The target is a DUF370 domain-containing protein from Ruminococcus albus.

Target sequence: MIAKISNDFIINTDEIRFILSCKSNSAKEIASNAKKNNTLINATKGKATKSIIVLKNNEVISSDYNPDTLFNKFSMTVNSNINDK

Starting minibinder: DRMIEFYREQGESMIEFAREEGRRLGERLRRDFIEQLDRMARVAPRVRALIEELKAEFLRAFREAMAQ

Structure prediction before any mutation:
């Protein structure tokens, strides 16, 4: 299944391990480790990070969409119905 | 149905991550991941029973990781 995780960034949701809020201490640790390993992908387009998306291949994406927005988009992808917050 | 499978796969991935990293991240992982699972249940109430099962499995996996 294909979904937007930022304004111009689209992934296959089958690649997602899990998503965390940027407020989470675990997310900060995971993102820091990914940055050290050169596996952090910045998808914020210069905006503030609101979520961290961990992929099955150990890549980590920082997104400017909050987790609630991401989950709403995932749940609506089958219907091709995209809502703003 | 795809939505239910997506949430199940998310939860299973979080459980696996707890086995891999639970010891290193400690209580922060447990707290943050329980909060995330609760958030998923608020967004998709249809999967609340599934989320409660995943929370129980996650806690077991976390406890096992801490014991190793």
């Amino acid at each position: 299944m294909i979904a937007k995780i930022s304004n111009d960034f689209i992934i296959n949701t089958d690649e997602i391990r899990f998503i965390l809020s940027c407020k989470s201490n675990s997310a900060k640790e995971i993102a820091s480790n990914a940055k050290k390993n050169n596996t952090l992908i910045n998808a914020t387009k210069g905006k503030a990070t609101k979520s961290i998306i961990v992929l099955k291949n150990n890549e980590v994406i920082s997104s400017d969409y909050n987790p609630d927005t991401l989950f709403n988009k995932f749940s609506m992808t089958v219907n091709s119905n995209i809502n703003d917050k | 149905d795809r939505m239910i499978e997506f949430y199940r796969e998310q939860g299973e991935s979080m459980i696996e991550f707890a086995r891999e990293e639970g010891r290193r991240l400690g209580e922060r992982l447990r707290r943050d991941f329980i909060e995330q699972l609760d958030r998923m249940a608020r967004v998709a109430p249809r999967v609340r029973a599934l989320i409660e099962e995943l929370k129980a499995e996650f806690l077991r996996a976390f406890r096992e990781a801490m014991a190793q």

Every structure and binding outcome here is a computed prediction rather than a measurement.

Q: Each trial modifies the template, the best binder so far, initially the starting design. Its Met14 rests on target Phe18, while Asp32 lies against target Ser24 and hydrogen-bonds to the Asn25 and Ser26 backbone and the Ser26 side chain. Is the Met14Phe/Asp32Leu variant predicted to bind worse?

A: Yes, far worse, and it cannot be placed reliably on the target. Leucine cannot make aspartate's hydrogen bonds, a plausible cause, though the bulkier Phe14 may contribute.

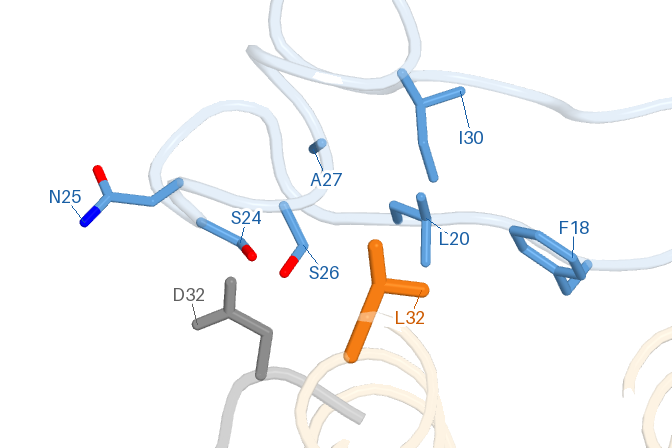
Asp32Leu near target Ser24, Asn25 and Ser26, with the old side chain gray, the new one orange and target residues blue. In every panel, a dashed line is a polar contact in that particular model; the text goes by what most predictions agree on, which may be fewer bonds.

Q: Asp32 shares the binder's second helix with Arg39, which leans on target Asp68. What is the expected binding outcome of Asp32Glu with Arg39Lys?

A: Probably diminished binding, with no dependable pose. Both substitutions preserve charge, so geometry likely matters. Asp32 appears to cap the start of a target helix, accepting hydrogen bonds from exposed backbone amides, and glutamate may be too long for that.

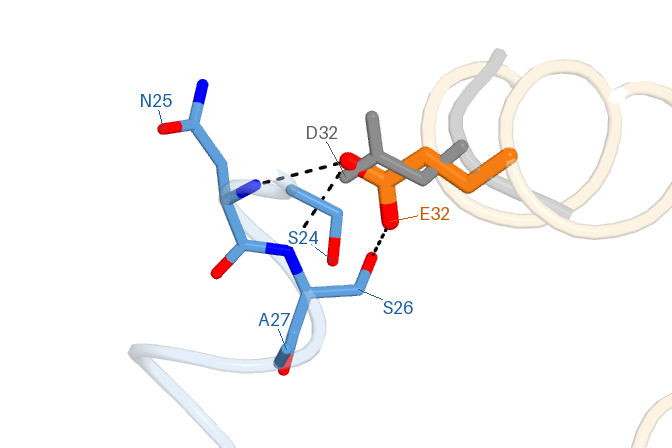
Asp32Glu beside target Ser24, Asn25 and Ser26.

Q: A turn beyond Asp32, binder Gln36 hydrogen-bonds to the backbone of target Ile19 and touches Ile19 and Leu20. In predicted binding, is Asp32Pro with Gln36Asn an improvement or a regression over the template?

A: A regression, and the placement is uncertain. Proline removes the capping carboxylate and tends to distort helices, but this trial alone cannot apportion the loss.

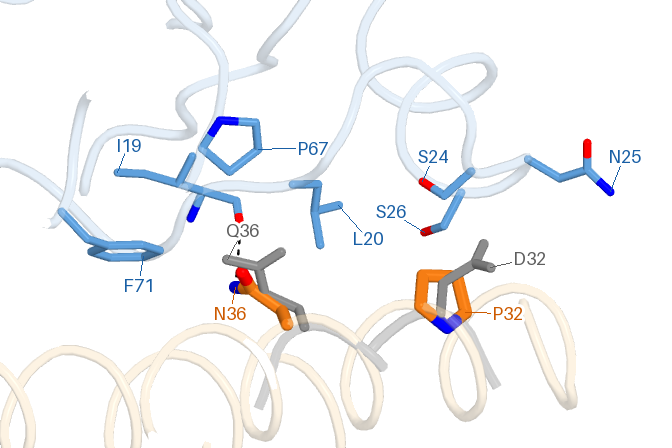
Asp32Pro and Gln36Asn near target Ile19, Leu20 and Ser26.

Q: Phe17, in the binder's first helix, sits on target Phe18 and Ile30, and binder Arg39 meets target Asp68. Is the Phe17Asp/Arg39Glu variant expected to bind worse?

A: Yes, much worse, with no credible pose. Either substitution could be responsible: one puts a charge against a hydrophobic patch, and the other brings like charges together.

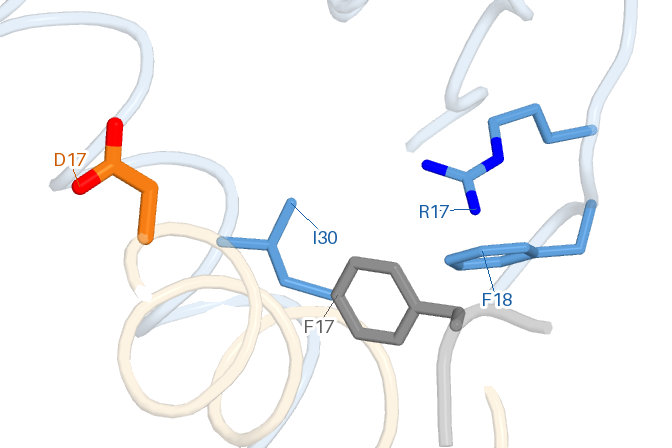
Phe17Asp laid onto the template's pose, near target Arg17, Phe18 and Ile30.

Q: Binder Ser13 touches target Arg17 and hydrogen-bonds to its backbone. Binder Arg28, early in the second helix, contacts target Asn25 and forms a salt bridge with target Glu29. What is the expected binding outcome of Ser13Gly with Arg28Phe?

A: Probably improved binding, so this becomes the template. Gly13 only grazes target Arg17 and Phe18, while Phe28 lies on target Asn25 and keeps the hydrogen bond from its own backbone to target Ser26. With polar interactions lost, the contacts do not readily explain the gain.

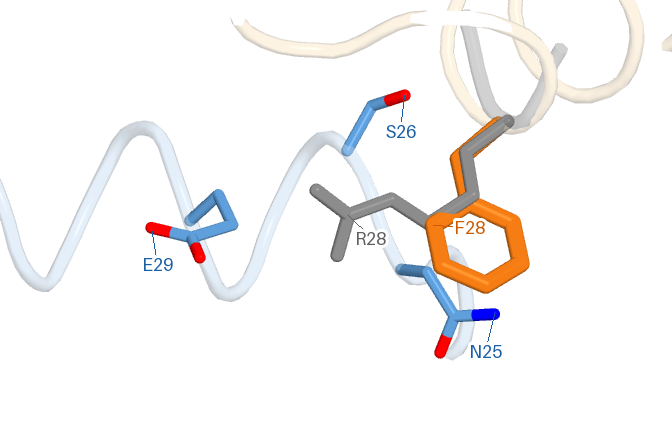
Arg28Phe beside target Asn25, Ser26 and Glu29.

Q: Binder Gln36 still lies against target Ile19 and Leu20, bonded to the Ile19 backbone. In modelled binding, is Gln36Asn alone an improvement or a regression?

A: An improvement, and it is carried forward. Asn36 retains the hydrogen bond and the Leu20 contact, and binder Arg39 now reaches target Phe71. The shorter amide may let the helix settle more snugly against the target strand. This also points to proline as the likely problem in the earlier pairing.

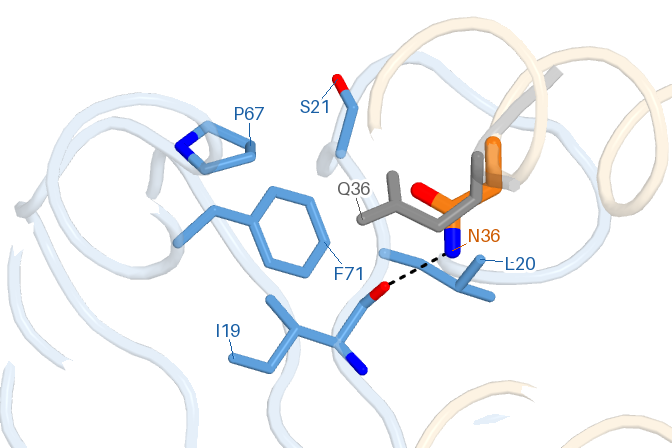
Gln36Asn near target Ile19, Leu20 and Phe71.

Q: Binder Arg2 touches target Met1, and binder Phe33, in the second helix, nestles against target Phe18 and Leu20. Is the Arg2Lys/Phe33Tyr variant predicted to bind worse?

A: Yes, far worse, without a trustworthy pose. Tyrosine's hydroxyl probably finds neither room nor a partner on this hydrophobic surface, although Arg2Lys is not ruled out.

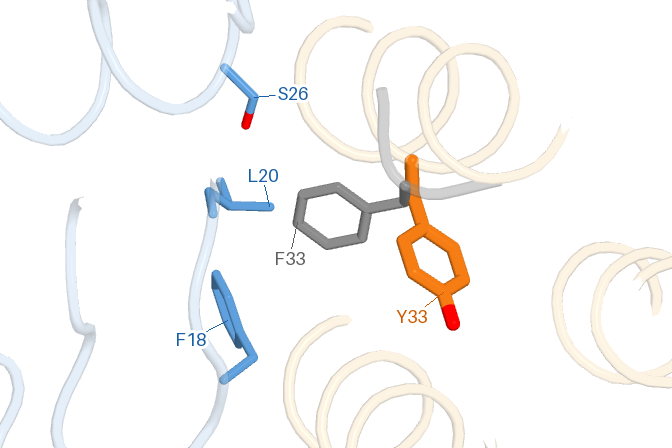
Phe33Tyr near target Phe18, Leu20 and Ser26.

Q: Toward opposite ends of the binder's first helix, Phe6 contacts target Phe74 and Ser75, and Leu25 contacts target Glu29. What is the expected binding outcome of Phe6Gln with Leu25Met?

A: Probably improved binding, and both join the template. Gln6 stays against target Phe74, and Met25 touches target Ser26 as well as Glu29, though the backbone of binder Leu29 loses its hydrogen bond to Ser26. Glutamine may suit a partly exposed site, or flexible methionine may fit better; neither can be credited alone.

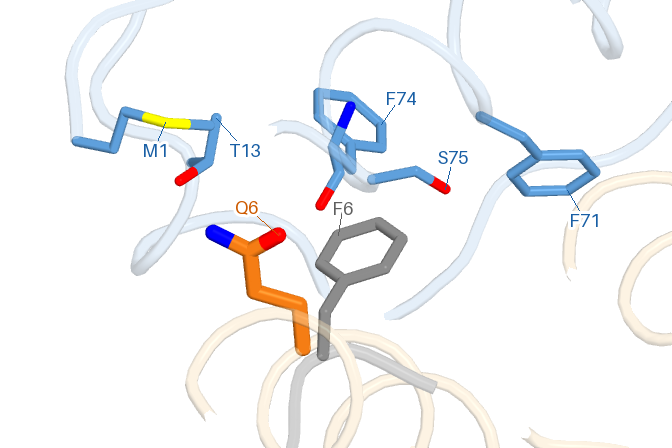
Phe6Gln near target Thr13, Phe74 and Ser75.

Q: Binder Phe28 rests on target Asn25, beside the hydrogen bonds from binder Asp32 to target Asn25 and Ser26. In predicted binding, is Phe28Met with Asp32Tyr an improvement or a regression?

A: A large regression, leaving the binder's position unclear. A bulky ring is unlikely to reproduce aspartate's compact cap, and losing Phe28 may add to the cost.

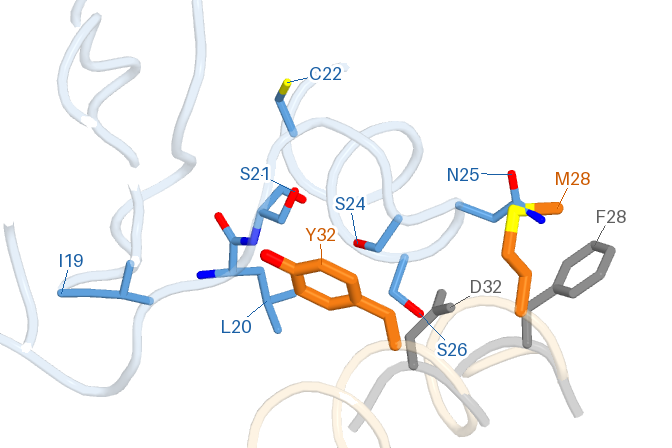
Asp32Tyr and Phe28Met laid onto the template's pose, near target Ser24, Asn25 and Ser26.

Q: Binder Phe17 covers target Phe18 and Ile30. Is the Phe17Leu variant expected to bind worse?

A: Yes, far worse, and no reliable pose emerges. As a lone substitution, it suggests that hydrophobicity is not enough here: the patch seems to need the ring's size and flat face.

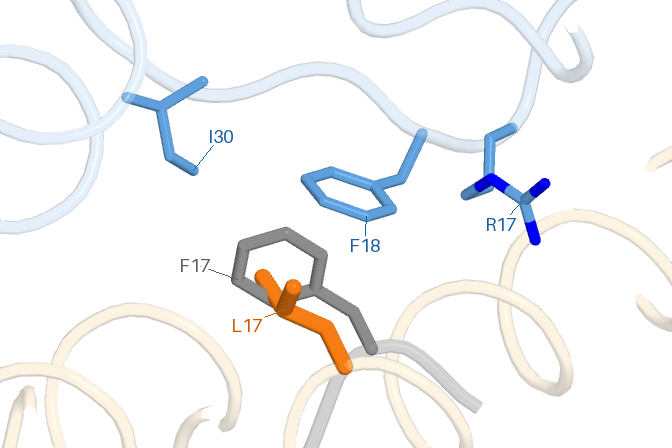
Phe17Leu beside target Arg17, Phe18 and Ile30.

Q: Glu20, in the binder's first helix, forms a salt bridge with target Arg17. What is the expected binding outcome of Glu20Lys?

A: Probably diminished binding. Lys20 makes no lasting contact with the target, presumably because reversing the charge turns attraction to Arg17 into repulsion.

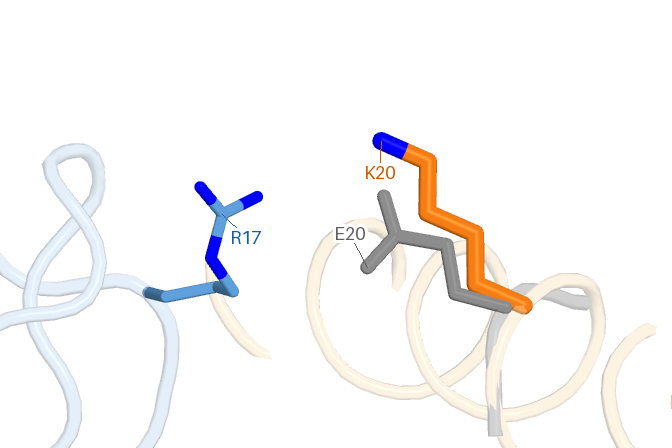
Glu20Lys near target Arg17.

Q: Binder Tyr7 hydrogen-bonds to the backbone of target Phe71, and binder Val43, late in the second helix, touches target Asp68 and Phe71. In computed binding, is Tyr7Trp with Val43Trp an improvement or a regression?

A: A regression. Trp7 lies on Phe71 without the hydrogen bond, while Trp43 keeps valine's contacts, touches target Asn72 and hydrogen-bonds to Asp68. The loss of tyrosine's hydroxyl, or the strain of fitting larger rings, may outweigh those additions.

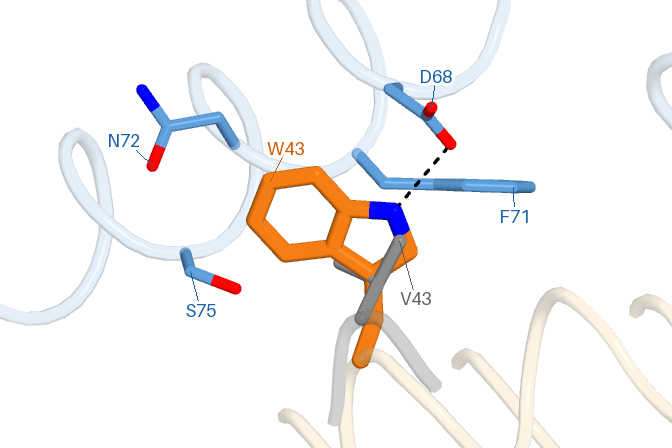
Val43Trp near target Asp68, Phe71 and Asn72.

Q: Binder Glu9 sits near the like charge of target Asp14 and forms a salt bridge with target Lys56; binder Asp32 bonds to target Asn25 and Ser26. Is the Glu9Ile/Asp32Val variant predicted to bind worse?

A: Yes, much worse, with no convincing placement. Any relief from repulsion is probably outweighed by giving up the salt bridge and the helix cap.

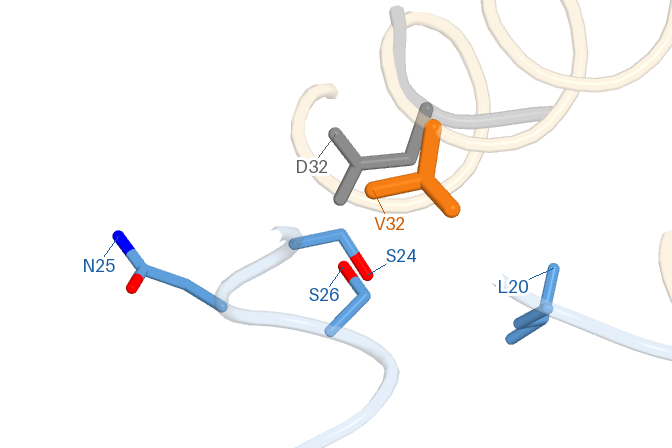
Asp32Val near target Ser24, Asn25 and Ser26.

Q: Binder Phe28 and Asp32 both engage target Asn25 and Ser26. What is the expected binding outcome of Phe28Leu with Asp32Glu?

A: Probably greatly diminished binding, in a shifted pose. Leu28 touches Ser26, and Glu32 hydrogen-bonds to target Ser24 and Ser26 but misses the backbone. Binder Phe33 leaves target Phe18, and binder Glu9 loses target Lys56, although new contacts form elsewhere. The longer acid may push the binder out of register, but Leu28 could share the blame.

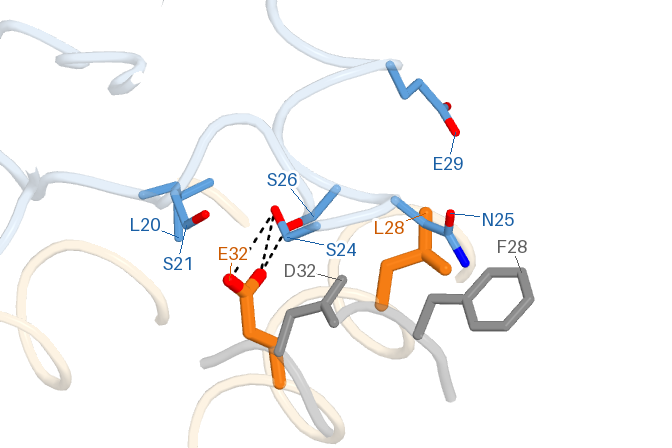
Asp32Glu and Phe28Leu near target Ser24, Asn25 and Ser26.

Q: At the start of the binder's first helix, Arg2 has no persistent target contact and Met3 touches target Ser75. In predicted binding, is Arg2Pro with Met3Asn an improvement or a regression?

A: An improvement, and the template takes both. Asn3 hydrogen-bonds to the backbone of target Met76, while Pro2 remains without a steady partner. The new bond may secure this end, and proline is often comfortable at a helix's start, so either could help.

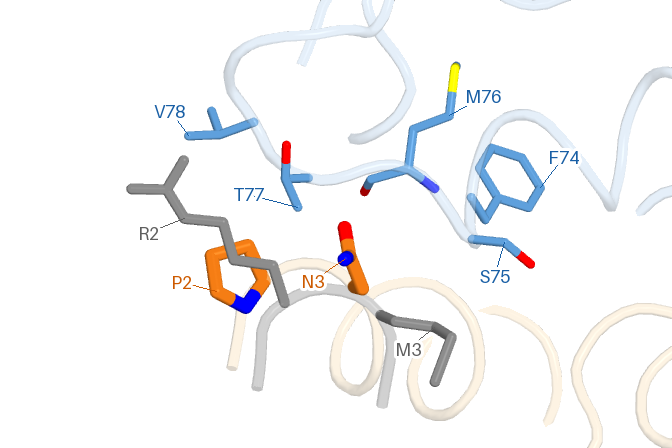
Met3Asn and Arg2Pro near target Ser75, Met76 and Thr77.

Q: Binder Asn3 now holds the backbone of target Met76, while Glu53, in the binder's third helix, makes no regular target contact. Is the Asn3Gln/Glu53Arg variant expected to bind worse?

A: Yes, far worse. The binder moves, Gln3 merely brushes target Asn72, and Arg53 finds no steady target partner. Hydrogen bonds from binder Gln6 to target Thr13 and from binder Tyr7 to target Phe71 and Ser75 disappear. The longer amide may unseat this end, though an indirect effect of Arg53 is possible.

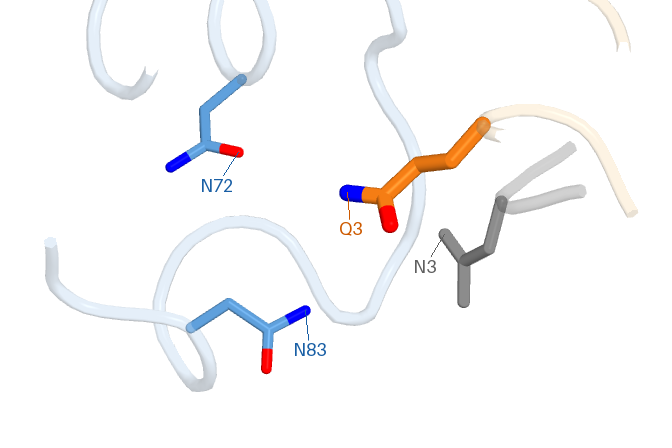
Asn3Gln near target Asn72 and Asn83, with the old binder laid onto the new pose.

Q: Binder Phe33 sits on target Phe18 and Leu20, and Arg46, in a binder loop, hydrogen-bonds to the backbone of target Ser75. What is the expected binding outcome of Phe33Tyr with Arg46Leu?

A: Probably sharply diminished binding, with an unresolved pose. Both variants carrying Tyr33 fare badly, strengthening suspicion of its hydroxyl, but leucine also forfeits Arg46's hydrogen bond.

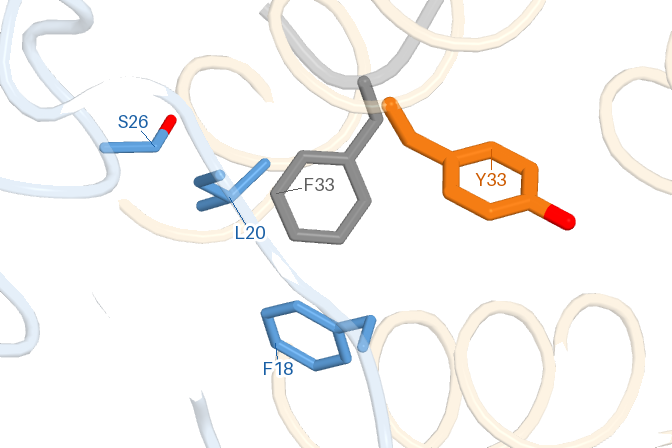
Phe33Tyr laid onto the template's pose, near target Phe18 and Leu20.

Q: Met40, in the binder's second helix, lies against target Phe71, and Ala44, in the following loop, skims target Ser75. In modelled binding, is Met40Arg with Ala44Ser an improvement or a regression?

A: A regression. Arg40 still meets Phe71, and Ser44 has no stable target contact. Binder Asn3 gains a backbone hydrogen bond with Ser75, but binder Tyr7 loses its bonds to Phe71 and Ser75, and binder Glu9 its salt bridge with target Lys56. A charge at this hydrophobic site may disturb the neighboring helix, though the substitutions are not tested separately.

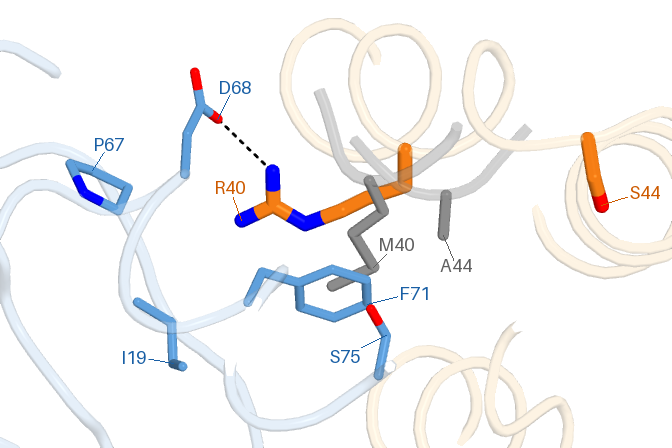
Met40Arg and Ala44Ser near target Asp68, Phe71 and Ser75.

Q: Binder Gln10 touches target Ile16, Phe18 and Ile19 and hydrogen-bonds to the Ile19 backbone, while binder Arg42 forms a salt bridge with target Asp68. Is the Gln10Val/Arg42Ile variant predicted to bind worse?

A: Yes, far worse. Val10 keeps only Phe18, Ile42 makes no sustained target contact, and binder Arg39 slips off target Pro67 and Phe71. Neither nonpolar side chain can replace the polar interaction it removes, which likely explains the loss.

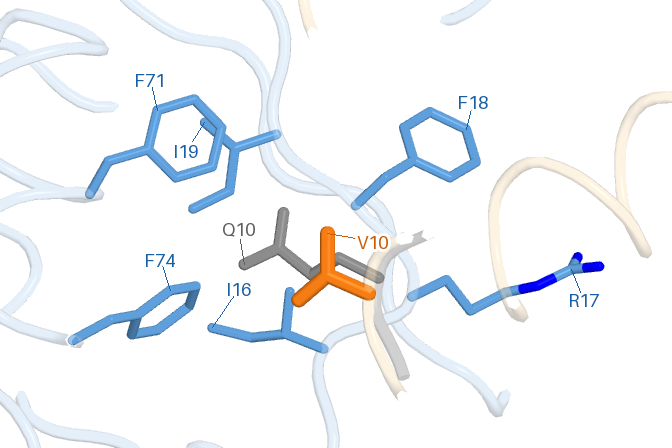
Gln10Val near target Ile16, Phe18 and Ile19.

The best design overall carries Arg2Pro, Met3Asn, Phe6Gln, Ser13Gly, Leu25Met, Arg28Phe and Gln36Asn. It is predicted to bind far better than the starting design, through a confidently modelled interface.

Final sequence: DPNIEQYREQGEGMIEFAREEGRRMGEFLRRDFIENLDRMARVAPRVRALIEELKAEFLRAFREAMAQ

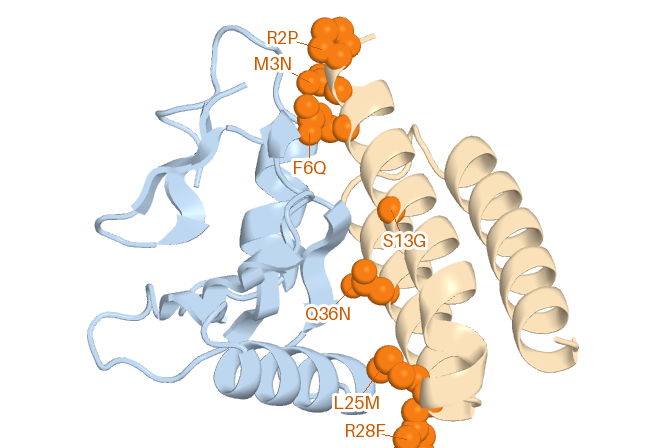
The final complex, with the target pale blue, the binder pale orange and side chains that differ from the start as orange spheres.

For this target, the predictions favor a hydrophobic center framed by precisely placed polar groups. Phenylalanines at binder positions 17 and 33 cover target Phe18, Leu20 and Ile30, while Met40 and Val43 meet target Phe71. Binder Asp32 caps the helix at target Asn25 and Ser26, and every variant replacing it loses ground, though each also carries another substitution. Exposed target backbone is best met by amides and a hydroxyl of suitable reach: binder Gln10 and Asn36 for target Ile19, Asn3 for target Met76, and Tyr7 for target Phe71 and Ser75. Around the rim, the predictions favor complementary charges, with binder Glu20 facing target Arg17, Glu9 facing target Lys56, and Arg39 and Arg42 facing target Asp68.

They most directly disfavor shrinking binder Phe17 to leucine or reversing the charge of Glu20. Paired substitutions also argue against a hydroxyl at binder position 33, longer side chains at 3 and 32, tryptophans at 7 and 43, a charge at 40, and nonpolar replacements at 10 and 42.